Shaping an antibody Fv against inorganic pyrophosphatase

A phenylalanine sits on a loop of inorganic pyrophosphatase, flanked by an aspartate and a threonine, and both chains of the starting antibody meet around its ring. Nearby lie a second loop, bearing a proline and another phenylalanine, and an acidic helix. All structures and binding outcomes here are predictions from modeled complexes, not measurements.

The target sequence is MENLFWSRLDQLIASSEIIIDRPKGSRHPRYPDFTYPLDYGYLTGTTTVDGHGVDVWQGSVEHRRLTAIACTVDIEKKDAEIKLIIGCTEEDIGIIEDFHNGPFQSAIIIRRE

The starting Fv is VH: EVQLLESGGGLVQPGGSLRLSCAASGFTSSILYPSWVRQAPGKGLEWVSAIWLGDGSTYYADSVKGRFTISRDNSKNTLYLQMNSLRAEDTAVYYCAKGLWSFAYWGQGTLVTVSS VL: DIQMTQSPSSLSASVGDRVTITCRASQSIGLFLNWYQQKPGKAPKLLIYAVSILQSGVPSRFSGSGSGTDFTLTISSLQPEDFATYYCQQTFSQKSYTFGQGTKVEIK

Structure prediction before any mutation:
């Protein structure tokens, strides 16, 4: 039996819609010469500390399975968040990890068993 | 331990071509944000090229645009630099480096000499 | 391209001296500034990233400061193993990750 944490994230995803507002190749709002390496967006109807929805990375795999989360700490924004990792290969997860480990932000990846 | 190893350097005449390789060992996955950096004898570091792993975008220093092509073979976890129309000023040690925001991993370098 | 200008190009110093190296970017690069140390015949080693964060294993006598366009590397008490060439690098623009020209620190 899988941990209830993951099944509740599945329920949250199922009751929401994924909106991609930063598609792959679009410019980063804080680092405008950088582009998003994968589709990035949020879950509708959800709220984080700063009032935006729960963030989602959507990878290259057509099946939209939740396989991991990124736990981020951002010292510029002074927040900590989880970001859902959906439809991602191991390569996609590595890209996400490197993206979130920069000058203002650090992250760990927690994979679903 | 993670290691990067360049190969393919050597002596080549002006106008010639050469292909450099960078192999990763000790990684369990691909080299995600690789760059080529070169250093001419007695000179400073010059960033040459990078390949953006997500969308596959490639970037080049102006000094090499149109002559050099960066590529990657994920199945072999290997980065390449195809160098065409070589010039004397391309003589340098060529390093493979890894990192999106900083280069924490470097290879040992491979020497390219362009001379008559 | 974002140009990175280091000063001085070289300096001579004695063991125990405080050494300061500056780096100026041609435009604002925020905190996307790294420092590297290179000894003759060796690959560069990452010393400091994000302006002021020491890479694992780097001695605390190294420090970095600055923001925007003006950055400083300081060695508070120079040691014999610190005689090397130091490079700054910006990673603000993925179009080119440019390096400074280098600053050679020599024994006097």
């Amino acid at each position: 039996m899988e941990n209830l944490f993951w099944s509740r994230l599945d329920q949250l995803i199922a009751s929401s819609e994924i909106i991609i507002d930063r598609p792959k190749g679009s410019r980063h709002p804080r680092y405008p010469d950088f582009t998003y390496p994968l589709d990035y967006g949020y879950l509708t109807g959800t709220t984080t500390v700063d009032g935006h929805g729960v963030d989602v990375w959507q990878g290259s795999v057509e099946h939209r399975r939740l396989t991991a989360i990124a736990c981020t700490v951002d010292i510029e924004k002074k927040d900590a968040e989880i970001k859902l990792i959906i439809g991602c290969t191991e390569e996609d997860i590595g890209i996400i990890e490197d993206f979130h480990n920069g000058p203002f932000q650090s992250a760990i990846i927690i994979r679903r068993e | 331990e993670v290691q990067l190893l360049e190969s393919g350097g050597g002596l080549v005449q002006p106008g010639g071509s050469l292909r450099l390789s960078c192999a990763a060992s000790g990684f369990t996955s691909s080299i995600l944000y690789p760059s080529w950096v070169r250093q001419a004898p007695g000179k400073g570091l010059e960033w040459v090229s990078a390949i953006w792993l997500g969308d596959g975008s490639t970037y080049y220093a102006d000094s090499v645009k149109g002559r050099f092509t960066i590529s990657r073979d994920n199945s072999k976890n290997t980065l390449y630099l195809q160098m065409n129309s070589l010039r004397a000023e391309d003589t340098a040690v060529y390093y493979c480096a890894k990192g999106l925001w900083s280069f924490a991993y470097w290879g040992q370098g491979t020497l390219v000499t362009v001379s008559s | 391209d974002i140009q990175m200008t280091q000063s001085p190009s070289s300096l001579s110093a004695s063991v125990g001296d405080r050494v300061t190296i500056t780096c100026r970017a041609s435009q604002s690069i925020g905190l996307f500034l790294n420092w590297y140390q290179q000894k003759p015949g060796k690959a560069p080693k990452l010393l400091i990233y994000a302006v002021s964060i020491l890479q694992s294993g780097v001695p605390s006598r190294f420090s970095g400061s600055g923001s925007g366009t003006d950055f400083t590397l300081t060695i508070s008490s120079l040691q014999p193993e610190d005689f090397a060439t130091y490079y700054c690098q910006q990673t603000f623009s993925q179009k080119s990750y440019t390096f400074g020209q280098g600053t050679k620190v020599e024994i006097k």

HC and LC mark the binder's heavy and light chains, each numbered sequentially, and the central phenylalanine is target F34. Each round applies mutations to the baseline, the best design so far.

Round 1 tries HC G54R + HC D55S + LC A50Y, and versus the baseline this variant is probably a far weaker binder. In the baseline, HC G54 hydrogen-bonds to target K24 through its backbone, HC D55 rests against that lysine, and LC A50 touches target P103. The variant cannot be docked reliably, so its contacts are unknown. Crowding at two small positions and a more positive charge beside the lysine are plausible causes.

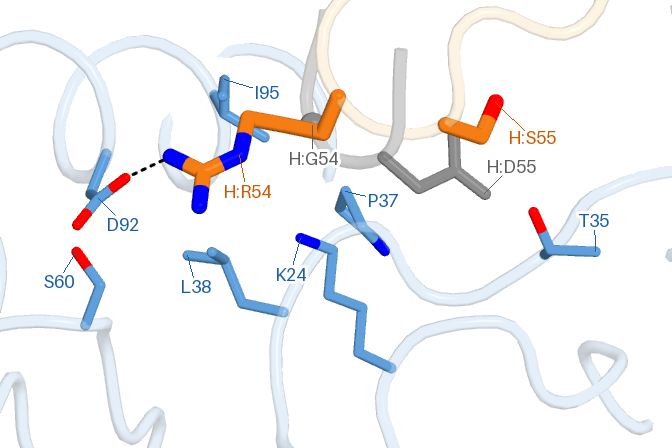
HC G54R + HC D55S near target K24, T35 and P37, with old side chains gray, new ones orange and target residues blue. The close-ups each come from a single predicted structure, whose polar contacts are dashed; the text counts only contacts that most of the models share.

In round 2, LC S93K + LC K95S likely makes the binder tighter. LC 93 gives up a hydrogen bond to target D33 but still lies against it, while LC 95 loses a faint contact with the same residue. Moving the positive charge closer to the aspartate may help, although no salt bridge appears. HC L32 also gains a backbone hydrogen bond to target D98. Both mutations enter the baseline.

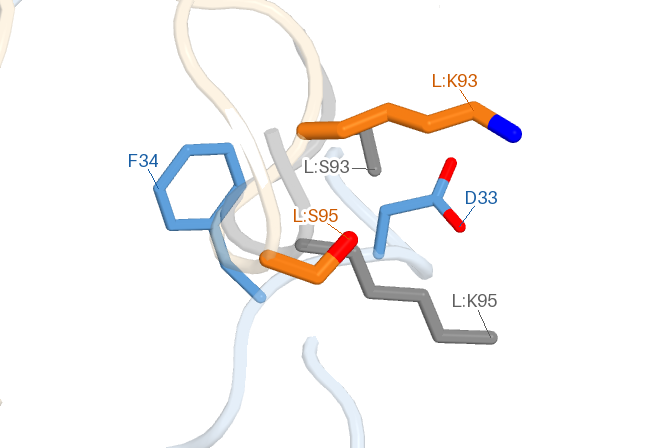
LC S93K + LC K95S beside target D33 and F34.

Round 3 brings HC W52F + LC F92L, flagged for a possible loss of affinity. HC W52 spans target F34, P37 and F99, whereas phenylalanine meets only T35 and P37. LC 92 remains peripheral, so the smaller ring's failure to reach the two target aromatics is the likelier explanation. The baseline stays.

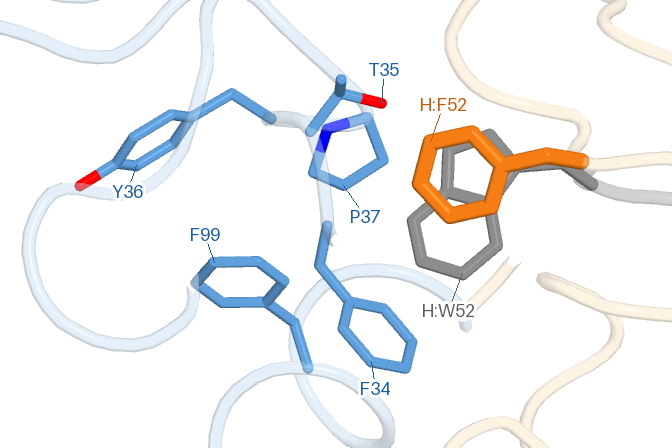
HC W52F among target F34, T35, P37 and F99.

Round 4 assesses HC I31A + HC L100H + LC F92V, whose predicted binding is much weaker than the baseline's. Histidine at HC 100 adds a hydrogen bond to target D98 and touches F34, but drops leucine's contact with F99. HC 31 grazes target D98 either way, and LC 92 loses its faint contacts. A polar ring may suit this partly hydrophobic spot poorly, and the set is discarded.

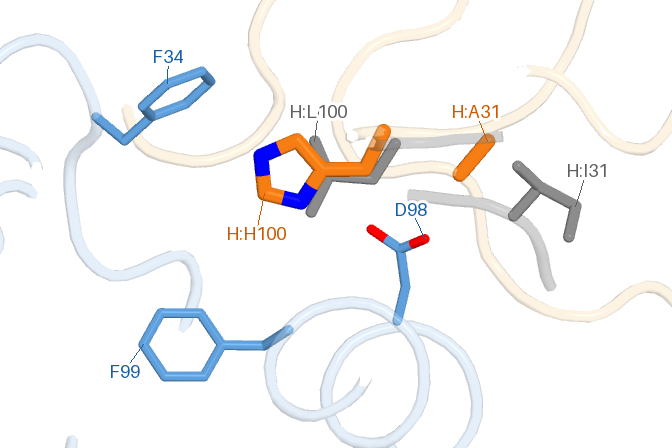
HC L100H + HC I31A near target F34, D98 and F99.

Round 5 tests HC I31A + HC S102W + LC G30L, probably a stronger binder than the baseline. Two positions without lasting contacts now reach the target: HC W102 covers target N101, G102 and P103, and LC L30 meets target Y31 and F104. HC 31 still only brushes the helix. Burying more nonpolar surface at the rim plausibly explains the gain, and all three mutations are kept.

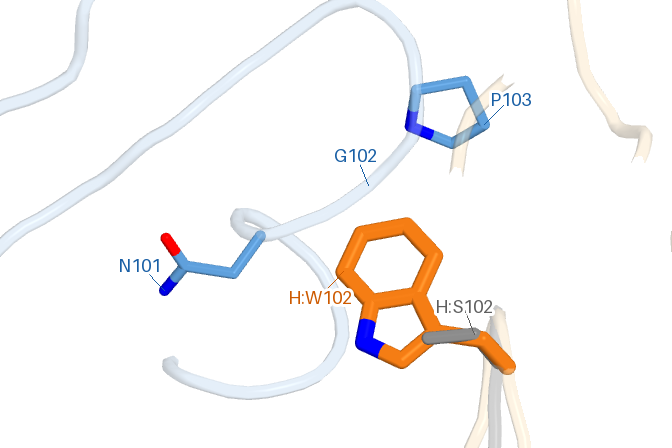
HC S102W beside target N101, G102 and P103.

In round 6, HC L100R + HC W101I + LC L30Y likely loosens binding greatly, and no trustworthy complex emerges. The baseline's HC W101 lies against target F34, G102 and P103 and hydrogen-bonds to the backbone of D98. Isoleucine has neither that broad ring nor its NH donor. Replacing the leucines that face target D98 and the Y31/F104 patch may also contribute. Nothing carries forward.

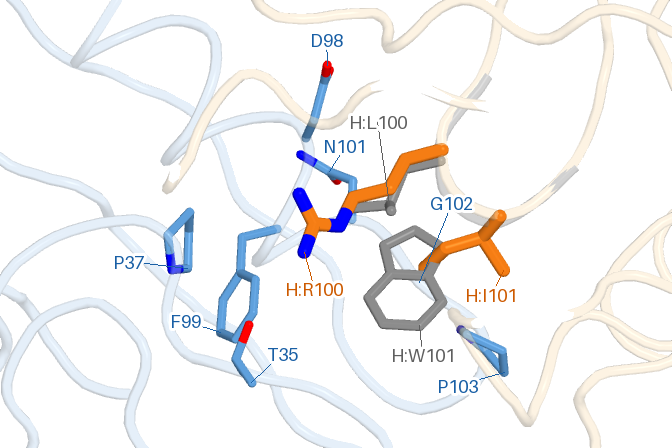
HC W101I + HC L100R laid onto the earlier design's pose, near target D98, F99, G102 and P103.

Round 7, HC S30Y + HC G54P, is flagged for a possible large affinity loss. HC 30 goes from resting on target G94 to hardly reaching D98. Proline at HC 54 contacts target K24 and P37, but neighboring HC W52 loses its contact with target F34 and its hydrogen bond to T35. A stiffer CDR-H2 may displace the tryptophan. The baseline holds.

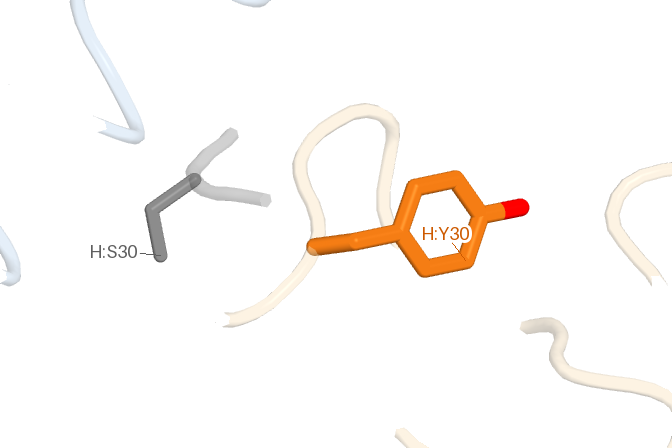
HC S30Y, with the old binder laid onto the new pose and no target residue close enough to draw.

For HC L32Y + HC L53E in round 8, computed binding falls far below the baseline's. Tyrosine loses leucine's contact with target D98. The glutamate replaces a light touch on target I95 with a negative charge near E91, and the salt bridge from framework HC R72 to target E91 disappears. Repulsion from the acidic helix is a reasonable inference, and both mutations are dropped.

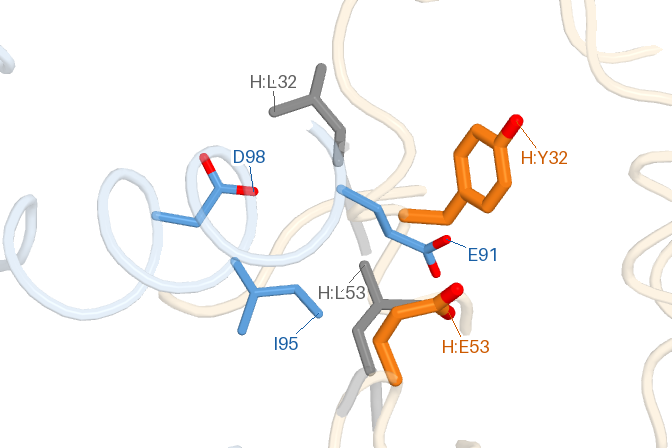
HC L32Y + HC L53E facing target E91, I95 and D98.

Round 9 tries LC L30M + LC L31T, probably as good a binder as the baseline. Methionine meets target Y31 and F104 just as leucine does, and threonine keeps the contact with F104. This edge seems to accept different medium-sized side chains that cover the same rings. With no predicted gain, the leucines stay.

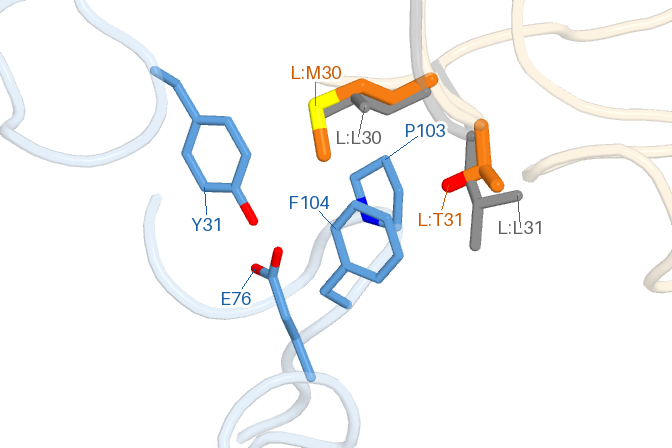
LC L30M + LC L31T beside target Y31, P103 and F104.

In round 10, HC D55N + LC F92Y likely makes a much looser binder. Asparagine settles against target K24 and hydrogen-bonds to T35, while HC W52 loses its own bond to that threonine. LC 92 stays marginal. Removing a negative charge near the lysine may matter, but these modest shifts do not explain so large a drop. Neither mutation is kept.

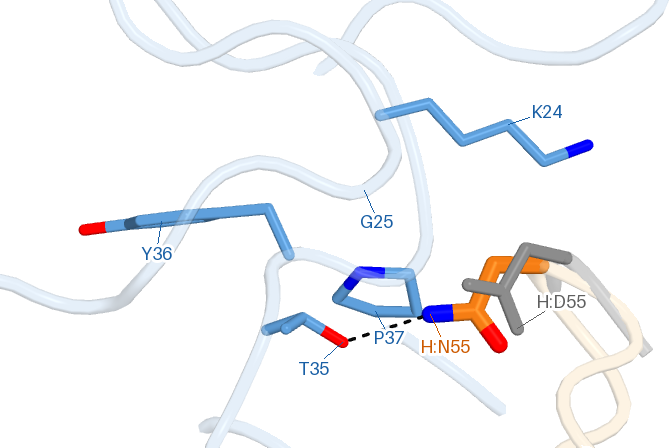
HC D55N near target K24, G25, T35 and P37.

Round 11 brings HC Y33W + LC T91V, flagged for a possible affinity gain. In the current baseline, HC Y33 has no persistent contact. Tryptophan reaches target P37, I95 and D98 and hydrogen-bonds to D98, its larger ring apparently bridging loop and helix. LC 91 skims target F34 before and after. Elsewhere, HC A31 gains target I95 and LC Y97 gains target F34, though HC W102 loses target P103. The pair joins the baseline.

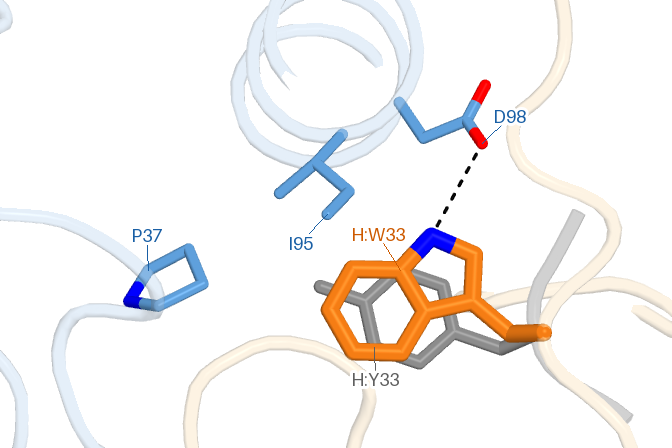
HC Y33W against target P37, I95 and D98.

Round 12 assesses HC W102P + LC F32V, with predicted binding far weaker than the baseline's. LC F32 ordinarily nestles among target Y31, P103 and F104, and HC W102 lies on target G102. The variant has no dependable binding geometry. Valine is probably too short to fill the aromatic's place, and proline may distort CDR-H3. The baseline is unchanged.

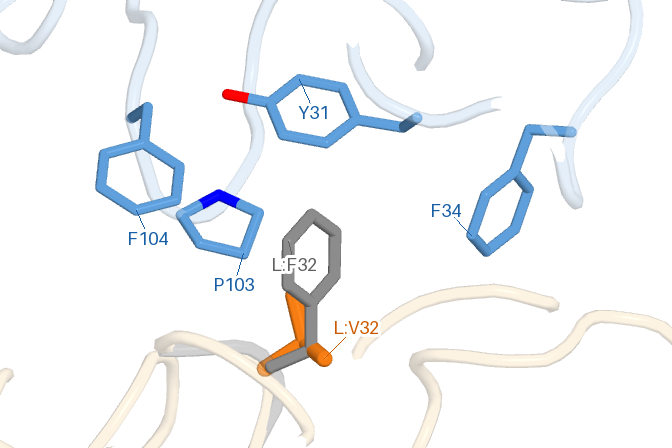
LC F32V laid onto the earlier design's pose, near target Y31, P103 and F104.

Round 13 tests HC S29Q + HC W102M + LC Q94W, probably a much weaker binder than the baseline. LC Q94 hydrogen-bonds to the backbone of target D33 and to both the backbone and side chain of T35. Tryptophan still engages target D33 and F34 but forfeits both T35 bonds, suggesting that bulk cannot replace the amide. HC 29 also trades a hydrogen bond to target E97 for contact with G94, and HC 102 slips off target G102. All three are set aside.

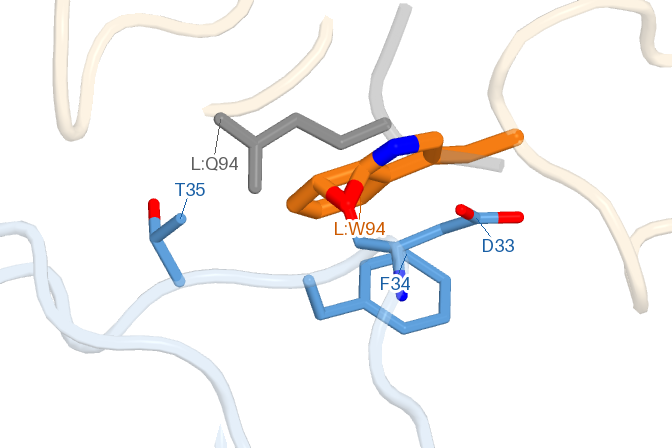
LC Q94W beside target D33, F34 and T35.

In round 14, HC G54A + LC K93S likely weakens binding sharply. Alanine keeps the backbone bond to target K24 and adds contact with P37, yet HC W52 loses its hold on target T35 and F99. Even a methyl group may shift this loop. LC 93 still touches target D33, but its lost charge could share the blame. Glycine and lysine remain.

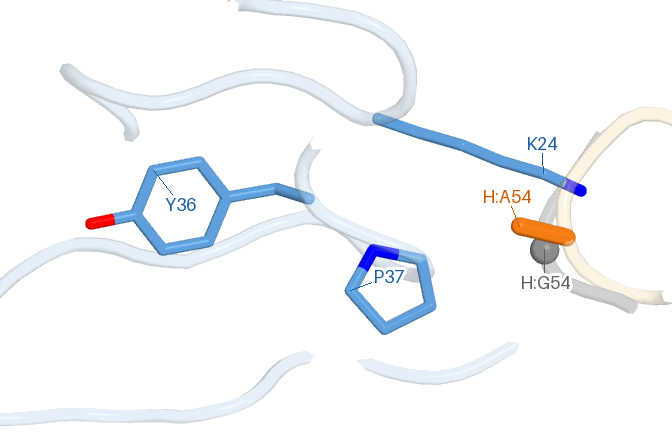
HC G54A near target K24, Y36 and P37.

Round 15, LC Q94N + LC Y97A, is flagged for a possible steep fall in affinity. Asparagine still touches target F34 but makes none of glutamine's hydrogen bonds to D33 and T35, perhaps because it is one carbon shorter. Alanine gives up tyrosine's contact with target F34. Across the interface, HC W33 also lets go of target I95 and D98. The baseline stands.

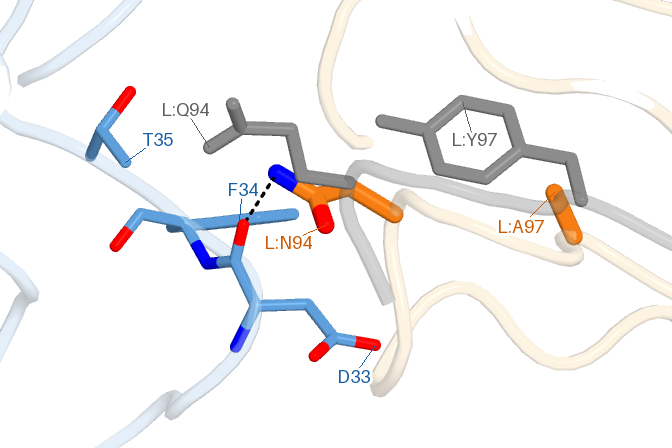
LC Q94N + LC Y97A around target D33, F34 and T35.

For HC L32Q + HC G54Y + LC L31F in round 16, modeled binding is far weaker than the baseline's. Each new side chain adds contacts: HC Q32 with target E91 and I95, HC Y54 with target P37 and T35, and LC F31 with target E76 and P103. However, HC 54 loses its backbone bond to target K24, and HC W52 loses target F34 and its bond to T35. The additions seem to come at the expense of central contacts, and none is kept.

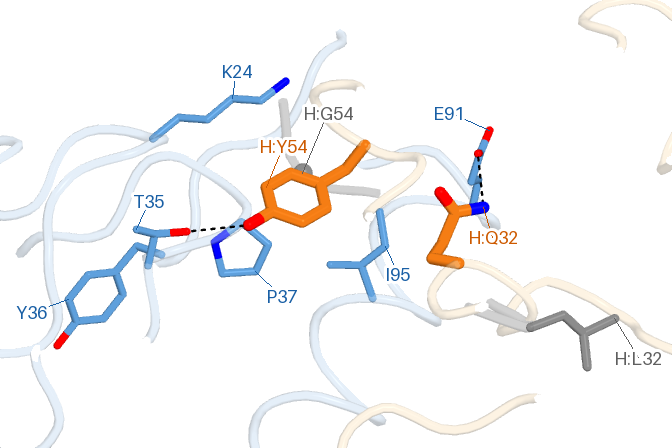
HC G54Y + HC L32Q near target K24, T35, P37, E91 and I95.

The best design overall comes from round 11 and carries HC I31A + HC Y33W + HC S102W + LC G30L + LC T91V + LC S93K + LC K95S. It is predicted to bind far better than the starting Fv, with a confidently modeled interface.

Its sequence is VH: EVQLLESGGGLVQPGGSLRLSCAASGFTSSALWPSWVRQAPGKGLEWVSAIWLGDGSTYYADSVKGRFTISRDNSKNTLYLQMNSLRAEDTAVYYCAKGLWWFAYWGQGTLVTVSS VL: DIQMTQSPSSLSASVGDRVTITCRASQSILLFLNWYQQKPGKAPKLLIYAVSILQSGVPSRFSGSGSGTDFTLTISSLQPEDFATYYCQQVFKQSSYTFGQGTKVEIK

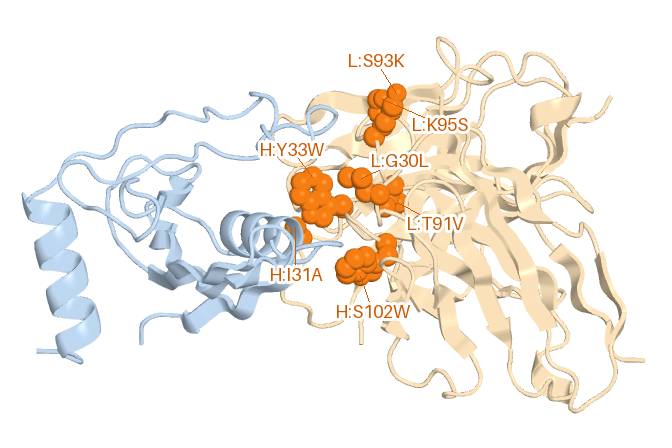
The whole final complex, with the target pale blue, the binder pale orange and side chains that differ from the start as orange spheres.

The predictions favor surrounding target F34 with aromatics: HC W52, HC W101 and LC Y97. They favor tryptophan at HC 33 to span target P37, I95 and D98, and leucine at HC 100 against target D98 and F99. Around target Y31 and the G102 to F104 loop, they favor LC F32, HC W102 and a medium hydrophobic side chain at LC 30. The preferred polar partners are LC Q94 for target D33 and T35, LC K93 beside target D33, and HC R72 opposite target E91, with small residues at HC 29 to 31 along the helix.

Since mutations arrive in groups, each preference remains an inference. The models argue against shrinking the central aromatics, changing LC Q94, placing an acid near target E91, removing HC D55's charge, or putting any side chain on HC G54, where every replacement tried belongs to a variant predicted to be far weaker. New contacts are favored when they leave the existing core in place.